Scientist: This site on an ArsR family transcriptional regulator from the FCB group is mostly helical, with oily side chains set among amides and charges. How can a nanobody cover the former while satisfying the latter?

The target: MNNSIIEEYKLHANLMKALSHTTRLFIVNELAITPRCVNDLTKMVDVDISTMSKHLSILKNADIVCGKKQGNKIYYELKMKCVLDFFNCANKIIKTK

The starting nanobody: EVQLVESGGGLVQPGGSLRLSCAASGRSFSYYRNGWYRQAPGKGRELVAGILGFNGYTGYADSVKGRFTISRDNAKNTLYLQMNSLRPEDTAVYYCAFHDYDSNGGSDEDYYYWGQGTLVTVSS

Predicted structure:
């Protein structure tokens, strides 16, 4: 058993877990259009600010998004744009039925 | 050669409508972000509306949401911006753009394509 391979699989599993939520997938798609702060995203989704902040923290800790200070607010941006390659590929298979 | 050509700009009164077109040649639209941006005098360029190529998801700047609609016609390789209920603060040069990214982790700046812009003036 190779411990370095297991650690890599744990990183990939954590990435997939971070993407395994419809609200977080919405956040990824919206941040692919333009950077947004917590308040912007909360207006688009029927959740409170603390719940939205938790979703953003999960995505940030997985390196999917990053925060950038602009004035008094933190704007989040899509960092790991290649997650969209995965969904592009998946859509070609799933939607060709 | 990739070329983006915007058209449909002009002078319009407040409350009026315009439809901008962006005809692309040399390649198809990006599966990532395709969009409209604008730059008012003395200001930076800002997103107006975007559409993700792979799934059609649309997003808008707060200032235009509900008034502007982005759409595309893949058969004509053309991106549209329908602008309704226009206001003087919508006055700007409007640019069409494709944004790809390097899946190998290269610089995003090498994957931006911009049109020349079309002027929209909203004035009574």
């Amino acid at each position: 058993m190779n411990n370095s391979i297991i650690e890599e699989y744990k990183l990939h599993a954590n990435l997939m877990k971070a993407l395994s939520h419809t609200t977080r997938l919405f956040i990824v798609n919206e941040l692919a259009i333009t950077p947004r702060c917590v308040n912007d995203l909360t207006k688009m989704v029927d959740v409170d600010i603390s719940t939205m902040s938790k979703h953003l923290s999960i995505l940030k800790n997985a390196d999917i998004v990053c925060g950038k200070k602009q004035g008094n607010k933190i704007y989040y941006e899509l960092k790991m744009k290649c997650v969209l390659d995965f969904f592009n590929c998946a859509n070609k298979i799933i939607k060709t039925k | 050669e990739v070329q983006l050509v915007e058209s449909g700009g002009g002078l319009v009164q407040p409350g009026g409508s315009l439809r901008l077109s962006c005809a692309a040649s040399g390649r198809s639209f990006s599966y990532y972000r395709n969009g409209w941006y604008r730059q008012a005098p003395g200001k930076g360029r800002e997103l107006v509306a975007g559409i993700l190529g792979f799934n059609g998801y649309t997003g808008y700047a707060d200032s235009v949401k509900g008034r502007f609609t982005i759409s595309r016609d893949n058969a004509k390789n053309t991106l549209y911006l329908q602008m309704n209920s226009l206001r003087p603060e919508d006055t700007a040069v409007y640019y069409c753009a494709f944004h790809d990214y390097d899946s190998n982790g290269g610089s995003d700046e090498d994957y931006y394509y911009w049109g020349q812009g079309t002027l929209v003036t909203v004035s009574s």

Colleague: All structures and outcomes here are model predictions, not experimental results. Numbering is sequential along each chain, not by an antibody scheme. Initially, the binder's CDR2 lies across target Phe26, Asn29, Glu30 and Ile33 and reaches Leu84, Phe87 and Asn88. CDR1 meets target Ala32, Lys81, Leu84 and Asn88, CDR3 meets Lys81 and Cys82, and the framework touches loop residues Thr34 and Arg36.

Scientist: What does F54Y/S103R/G106P do to the starting design?

Colleague: It is predicted to be deleterious. In CDR2, Tyr54 keeps the phenylalanine's packing on target Leu84, Phe87 and Asn88 and adds a hydrogen bond to Asn29. In CDR3, Ser103 only grazes target Asp85, and neither Arg103 nor Pro106 finds a steady partner. The contacts don't explain the loss, and the starting design stays.

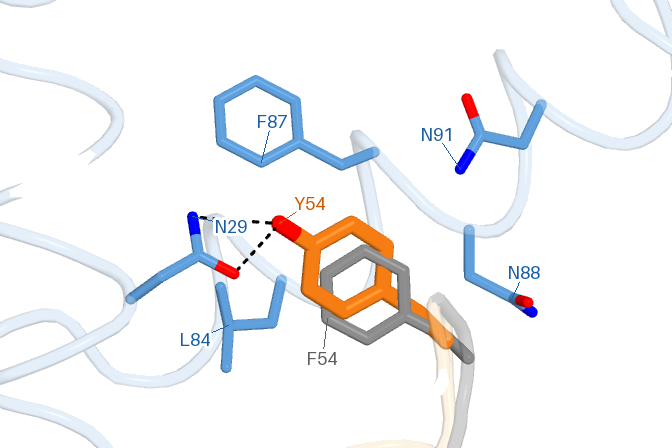
F54Y near target Asn29, Leu84, Phe87 and Asn88, with the old side chain gray, the new one orange and target residues blue. In every panel, a dashed line is a polar contact in that particular model; only those that persist from model to model count as bonds in the text.

Scientist: What about G59F/Y101V/D108Q?

Colleague: A large predicted loss, with no reliable placement on the target. The binder's Tyr101 packs on target Lys81 and Cys82 and hydrogen-bonds to the Lys81 backbone, while Asp108 pairs with that lysine's charge. Valine lacks the reach and glutamine the charge. Phe59 also adds bulk where glycine skims target Glu30 and Ile33, so any of these could be responsible.

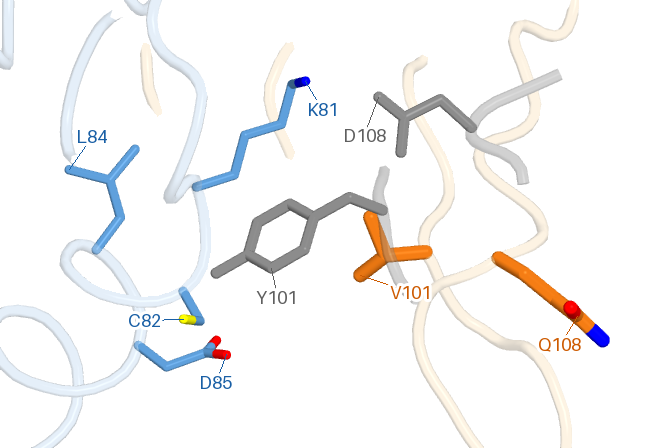
Y101V/D108Q laid onto the earlier pose, near target Lys81, Cys82 and Asp85.

Scientist: And Y31L/Y32V/L52F/F54L?

Colleague: This mutant is predicted to destabilize the complex severely, and its position becomes uncertain. It removes the binder's rings at 31, 32 and 54, which together cover target Lys81, Leu84, Phe87 and Asn88, and enlarges Leu52 against target Ala32 and Ile33. The replacements are all hydrophobic, suggesting that shape matters as well as oiliness.

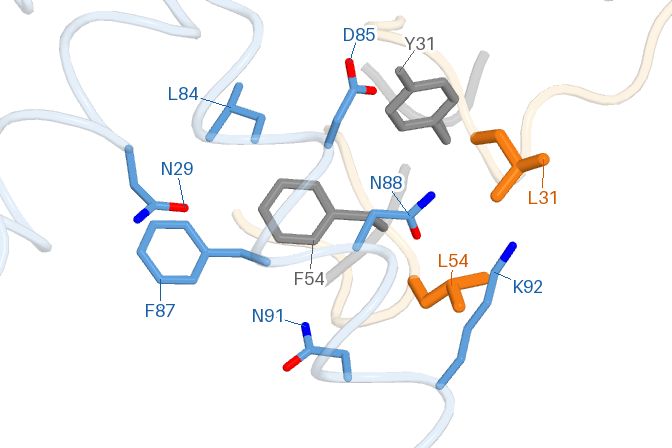
F54L/Y31L overlaid on the earlier pose, beside target Leu84, Phe87 and Asn88.

Scientist: How does Y32W/R33Y/F54R/Y57S fare?

Colleague: It is predicted to be very harmful, and no convincing complex emerges. Binder Tyr57 packs on target Phe26, Asn29, Glu30 and Ile33 and hydrogen-bonds to Glu30, a span serine cannot cover. Arg54 brings charge to a largely oily patch, while the binder's 32 and 33 take larger rings near target Ala32. Their effects can't be separated.

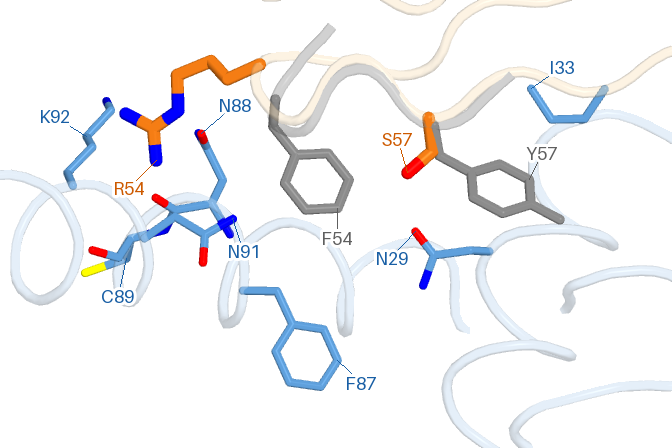
F54R/Y57S on the earlier pose, with target Asn29, Ile33, Phe87 and Asn88.

Scientist: What happens with Y31I/R33A/F54Y?

Colleague: It is predicted to be beneficial and becomes the best design so far. In CDR1, Tyr31 packed on target Asn88, whereas Ile31 also reaches Leu84 and Asp85. Ala33 gives up arginine's hydrogen bond to the target's Ala32 backbone and its packing on Ile33. Tyr54 again bonds to target Asn29, and binder His99 now rests on Lys81. Broader packing and a satisfied hydroxyl may help, but Tyr54 also appeared in a losing mutant, so it cannot take the credit alone.

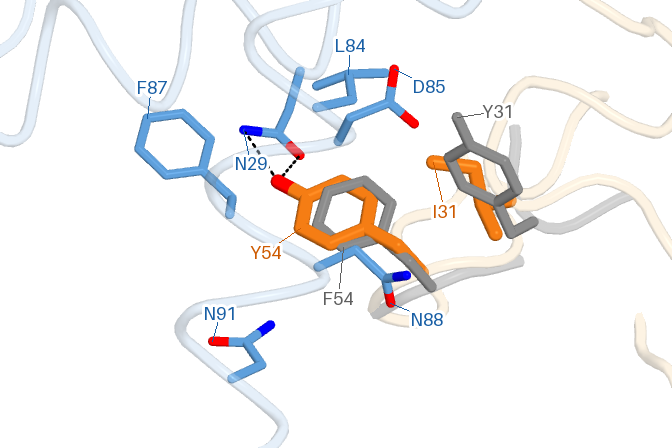
F54Y/Y31I among target Asn29, Leu84, Asp85, Phe87 and Asn88.

Scientist: On that background, what does G50T/N55L/Y57M/Y101S do?

Colleague: The prediction is a large loss, without a dependable pose. In CDR2, Leu55 and Met57 cannot replace the hydrogen bonds to target Asn29 and Glu30, and Thr50 adds bulk near target Ile33. Ser101 is probably too short to cover target Lys81 and Cys82.

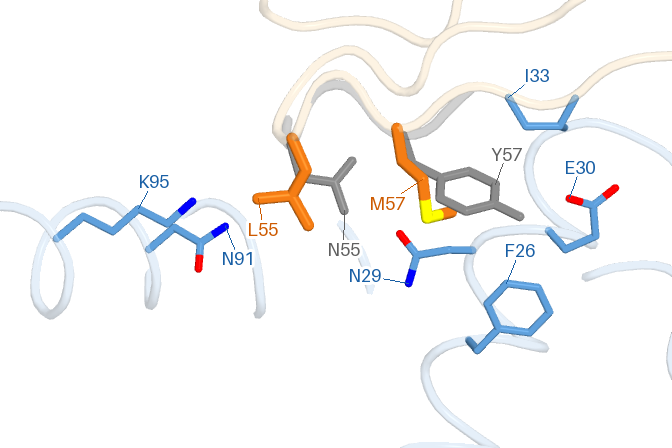
Y57M/N55L placed on the earlier pose, near target Phe26, Asn29, Glu30 and Ile33.

Scientist: And L52V/Y54L/H99K?

Colleague: It is predicted to be strongly deleterious. Binder Val52 keeps target Ile33 and picks up Leu84, but loses Asn29 and Ala32. Leu54 leaves target Asn29, Leu84 and Phe87, packing on Asn88 and Lys92 with a backbone hydrogen bond to Asn88. Lys99 trades histidine's packing on target Lys81 for bonds to the Ala32 and Ile33 backbone. Binder Ile31 and Tyr32 both lose target Asp85. The new contacts apparently don't repay the lost ones.

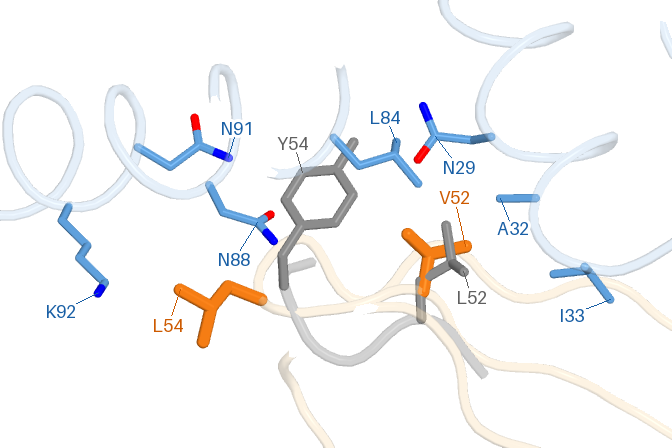
Y54L/L52V with target Asn29, Ala32, Ile33, Leu84, Asn88 and Lys92.

Scientist: What of L52F/Y54R/D108F?

Colleague: It is predicted to destabilize the complex greatly, leaving the docking unresolved. Binder Asp108 has no steady partner in the best design so far, so suspicion falls on CDR2. Phe52 may fit poorly against target Ala32 and Ile33, and Arg54 replaces a ring on target Leu84 and Phe87 with a flexible, charged chain.

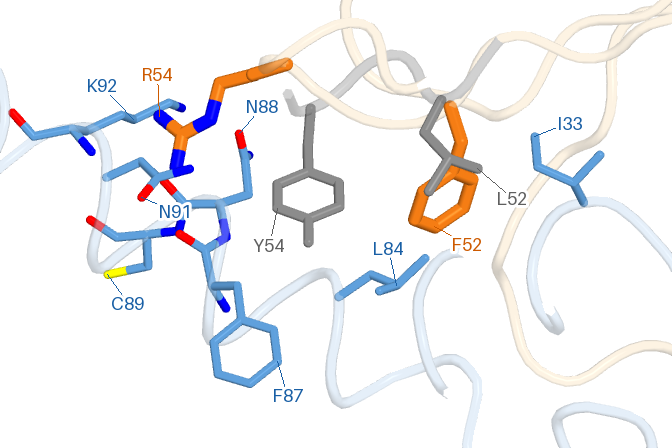
L52F/Y54R superimposed on the earlier pose, by target Ile33, Leu84, Phe87 and Asn88.

Scientist: How about G50F/L52P/Y54Q/N55Y?

Colleague: This is predicted to be very harmful, with no trustworthy arrangement of the chains. All the edits fall in CDR2. Proline constrains the backbone, and Phe50 needs room that glycine doesn't. Binder Tyr54 and Asn55, which both hydrogen-bond to target Asn29, are replaced by side chains of different shape.

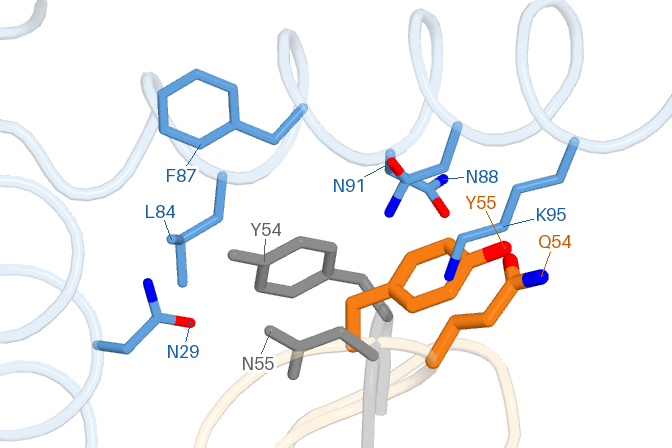
Y54Q/N55Y on the earlier pose, beside target Asn29, Leu84, Phe87 and Asn88.

Scientist: And Y32V/Y54S/Y101M/D110Q?

Colleague: A heavy predicted loss, and the pose is again uncertain. Binder Tyr32 packs on target Leu84 and Asp85 and hydrogen-bonds to Asp85, a bond valine cannot make. The rings at 54 and 101 go too, as does the charge through which binder Asp110 pairs with target Lys81. Several supports probably fail together.

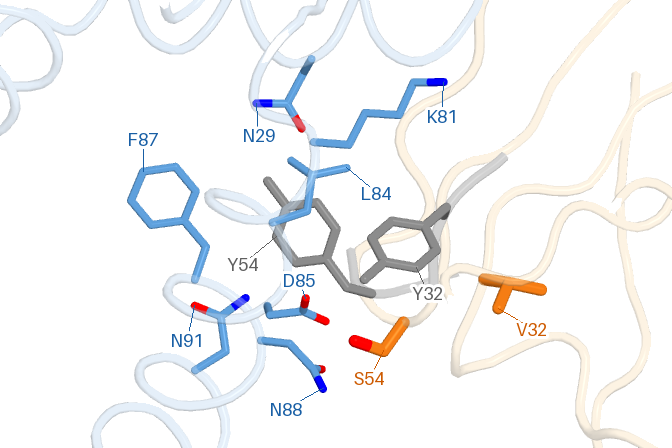
Y54S/Y32V laid onto the earlier pose, near target Asn29, Leu84, Asp85 and Phe87.

Scientist: What does I31M/G50L/G106P give?

Colleague: It is predicted to be highly deleterious, with no credible binding mode. Met31 replaces a compact, branched side chain on target Leu84, Asp85 and Asn88 with a floppier one. Leu50 may crowd the space near target Ile33, and Pro106 could reshape CDR3 despite the glycine having no steady contact.

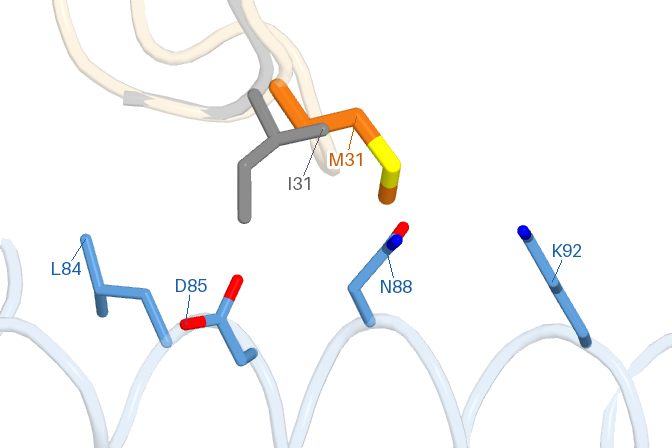
I31M overlaid on the earlier pose, with target Leu84, Asp85 and Asn88.

Scientist: And Y32V/G50M/N55A?

Colleague: The complex is predicted to be sharply destabilized and cannot be placed reliably. Val32 and Ala55 lack the polar groups that bond to target Asp85 and Asn29, respectively. Met50 again enlarges the binder's glycine, which may need to stay small, though it never changes alone.

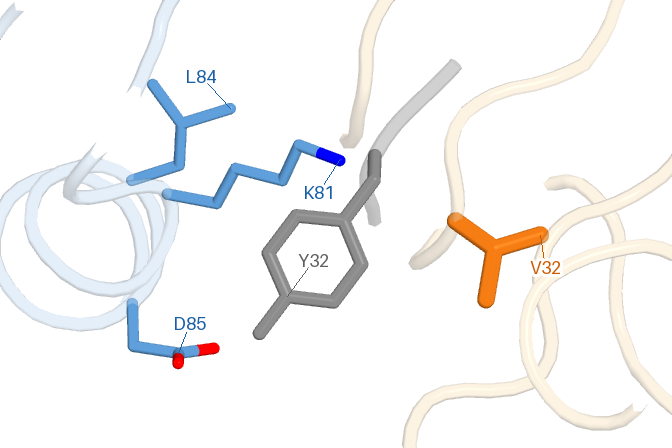
Y32V on the earlier pose, next to target Lys81, Leu84 and Asp85.

Scientist: What about G50F/Y54F/G59I/H99E?

Colleague: Another large predicted loss, with no settled pose. Phe54 drops the hydrogen bond to target Asn29, but the starting design docks with that residue. Likelier causes are the bulk replacing both binder glycines near target Ile33, or Glu99 replacing the histidine that packs on target Lys81.

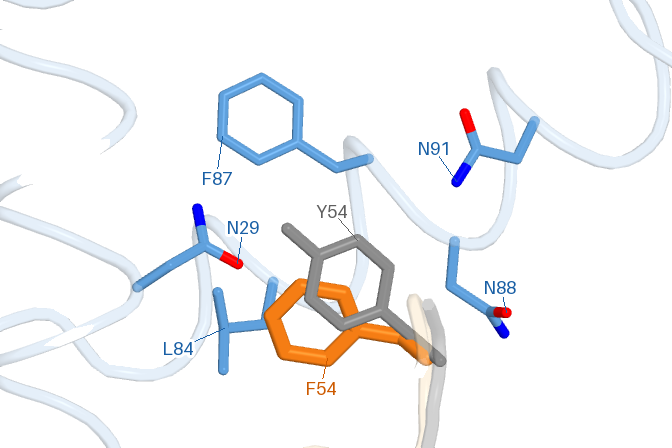
Y54F placed on the earlier pose, among target Asn29, Leu84, Phe87 and Asn88.

Scientist: How does I51F/Y54E/Y101W do?

Colleague: It is predicted to do great harm, and the binder finds no clear position. Glu54 would put a carboxylate against target Leu84 and Phe87, where shedding water is costly. Phe51 enlarges a CDR2 residue that only brushes target Ile33, and Trp101 may not fit tyrosine's place on target Lys81 and Cys82.

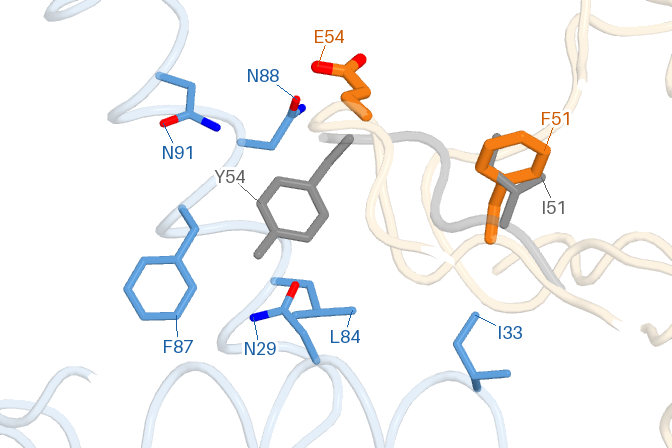
Y54E/I51F laid onto the earlier pose, near target Asn29, Ile33, Leu84 and Phe87.

Scientist: And L52E/Y57K/Y101W?

Colleague: This one is predicted to be severely deleterious, also without a convincing pose. Glu52 brings charge to leucine's nonpolar contact with target Ala32 and Ile33. Lys57 could in principle pair with target Glu30, but offers no ring to Phe26. Trp101 recurs, again alongside other plausible causes.

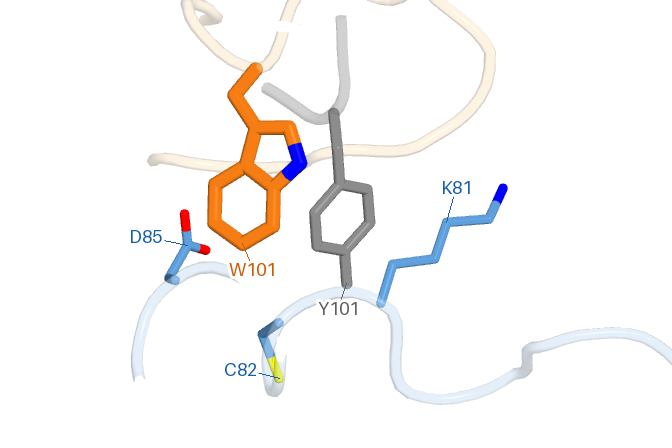
Y101W superimposed on the earlier pose, by target Lys81, Cys82 and Asp85.

Scientist: What happens with S28T/Y57H/S103R/N104S?

Colleague: It is predicted to stabilize the complex, and it takes over as the best design so far. His57 keeps tyrosine's packing on target Phe26 and Asn29 and its hydrogen bond to Glu30, while giving up packing on Glu30 and Ile33. Arg103 forms a salt bridge with target Asp85, where serine had no steady contact. Binder positions 28 and 104 have no lasting partner before or after. The salt bridge may contribute, but Arg103 did not form it in the first mutant, so context seems to matter.

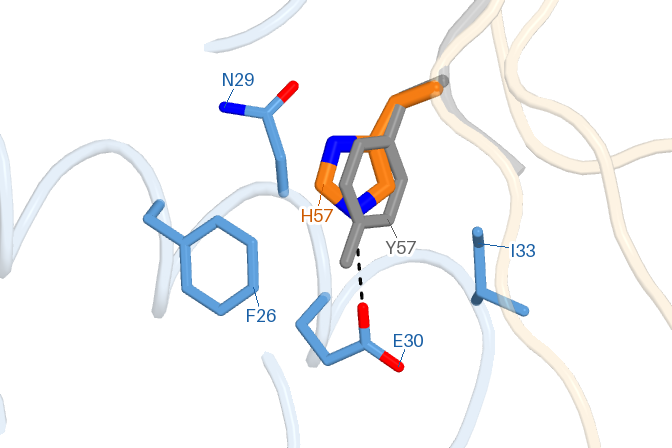
Y57H with target Phe26, Asn29, Glu30 and Ile33.

Scientist: From there, what about A33L/D100T/E109P?

Colleague: A predicted loss, so it is not carried forward. Binder Leu33 packs on target Ile33, which alanine only grazes, and CDR3 positions 100 and 109 have no steady target contact either way. The contacts don't account for this result, though the CDR3 edits might alter the loop's shape.

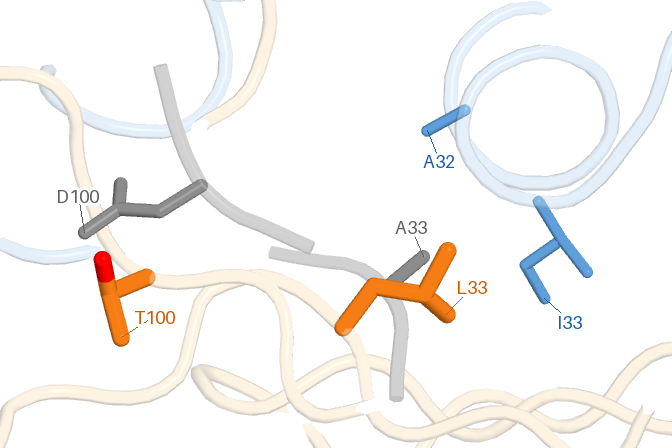
A33L/D100T near target Ala32 and Ile33.

Scientist: And A33T/L52R/Y101E/R103K?

Colleague: It is predicted to be very harmful, with no reliable docking. Binder Tyr101 now packs on target Lys81 and hydrogen-bonds to Asp85 and the Cys82 backbone, and glutamate could repel that aspartate. Arg52 puts charge against target Ala32 and Ile33. Thr33 and Lys103 are milder changes, though lysine may not match arginine's pairing with target Asp85.

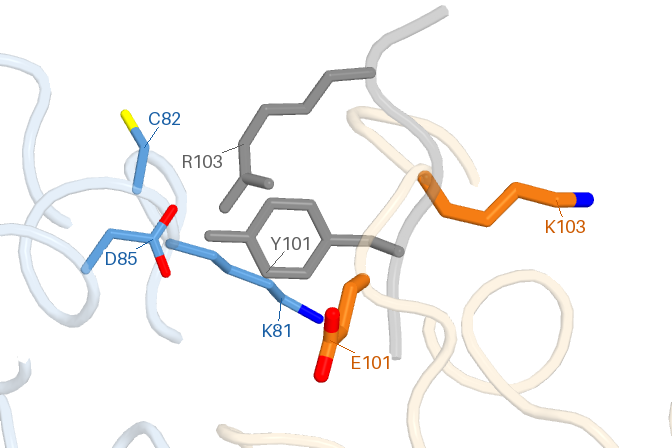
Y101E/R103K on the earlier pose, beside target Lys81, Cys82 and Asp85.

Scientist: Which design comes out best overall?

Colleague: The one combining Y31I/R33A/F54Y with S28T/Y57H/S103R/N104S. It is predicted to improve on the start, and its interface is modelled with confidence.

Its sequence: EVQLVESGGGLVQPGGSLRLSCAASGRTFSIYANGWYRQAPGKGRELVAGILGYNGHTGYADSVKGRFTISRDNAKNTLYLQMNSLRPEDTAVYYCAFHDYDRSGGSDEDYYYWGQGTLVTVSS

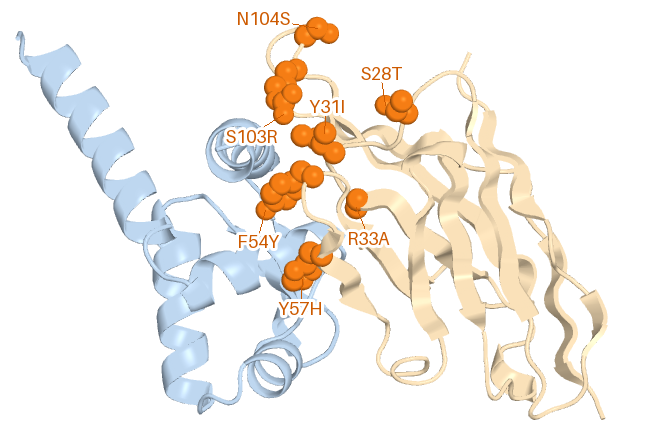
The whole final complex, with the target pale blue, the binder pale orange and side chains that differ from the start as orange spheres.

Scientist: So what does this target want from a binder?

Colleague: The predictions favor nonpolar packing with hydrogen bonds at its edges. In CDR2, that means Leu52 on target Ala32 and Ile33, and a ring at 54 over Leu84 and Phe87. The binder's Tyr54 and Asn55 both bond to target Asn29, while a polar ring at 57 meets Phe26 and Glu30. In CDR1, branched Ile31 rests on target Asp85 and Asn88, and Tyr32 covers Leu84, with a small residue at binder position 33. Target Asp85 takes hydrogen bonds from binder Tyr32 and Tyr101 and a salt bridge from Arg103, while target Lys81 is held by His99, Tyr101 and Asp110.

Because the edits come in groups, the cautions are inferences. The predictions disfavor enlarging binder Gly50 or Gly59, putting charge at 52 or 54, replacing Asn55 or the tyrosines at 32 and 101, and removing the rings at 54 and 57.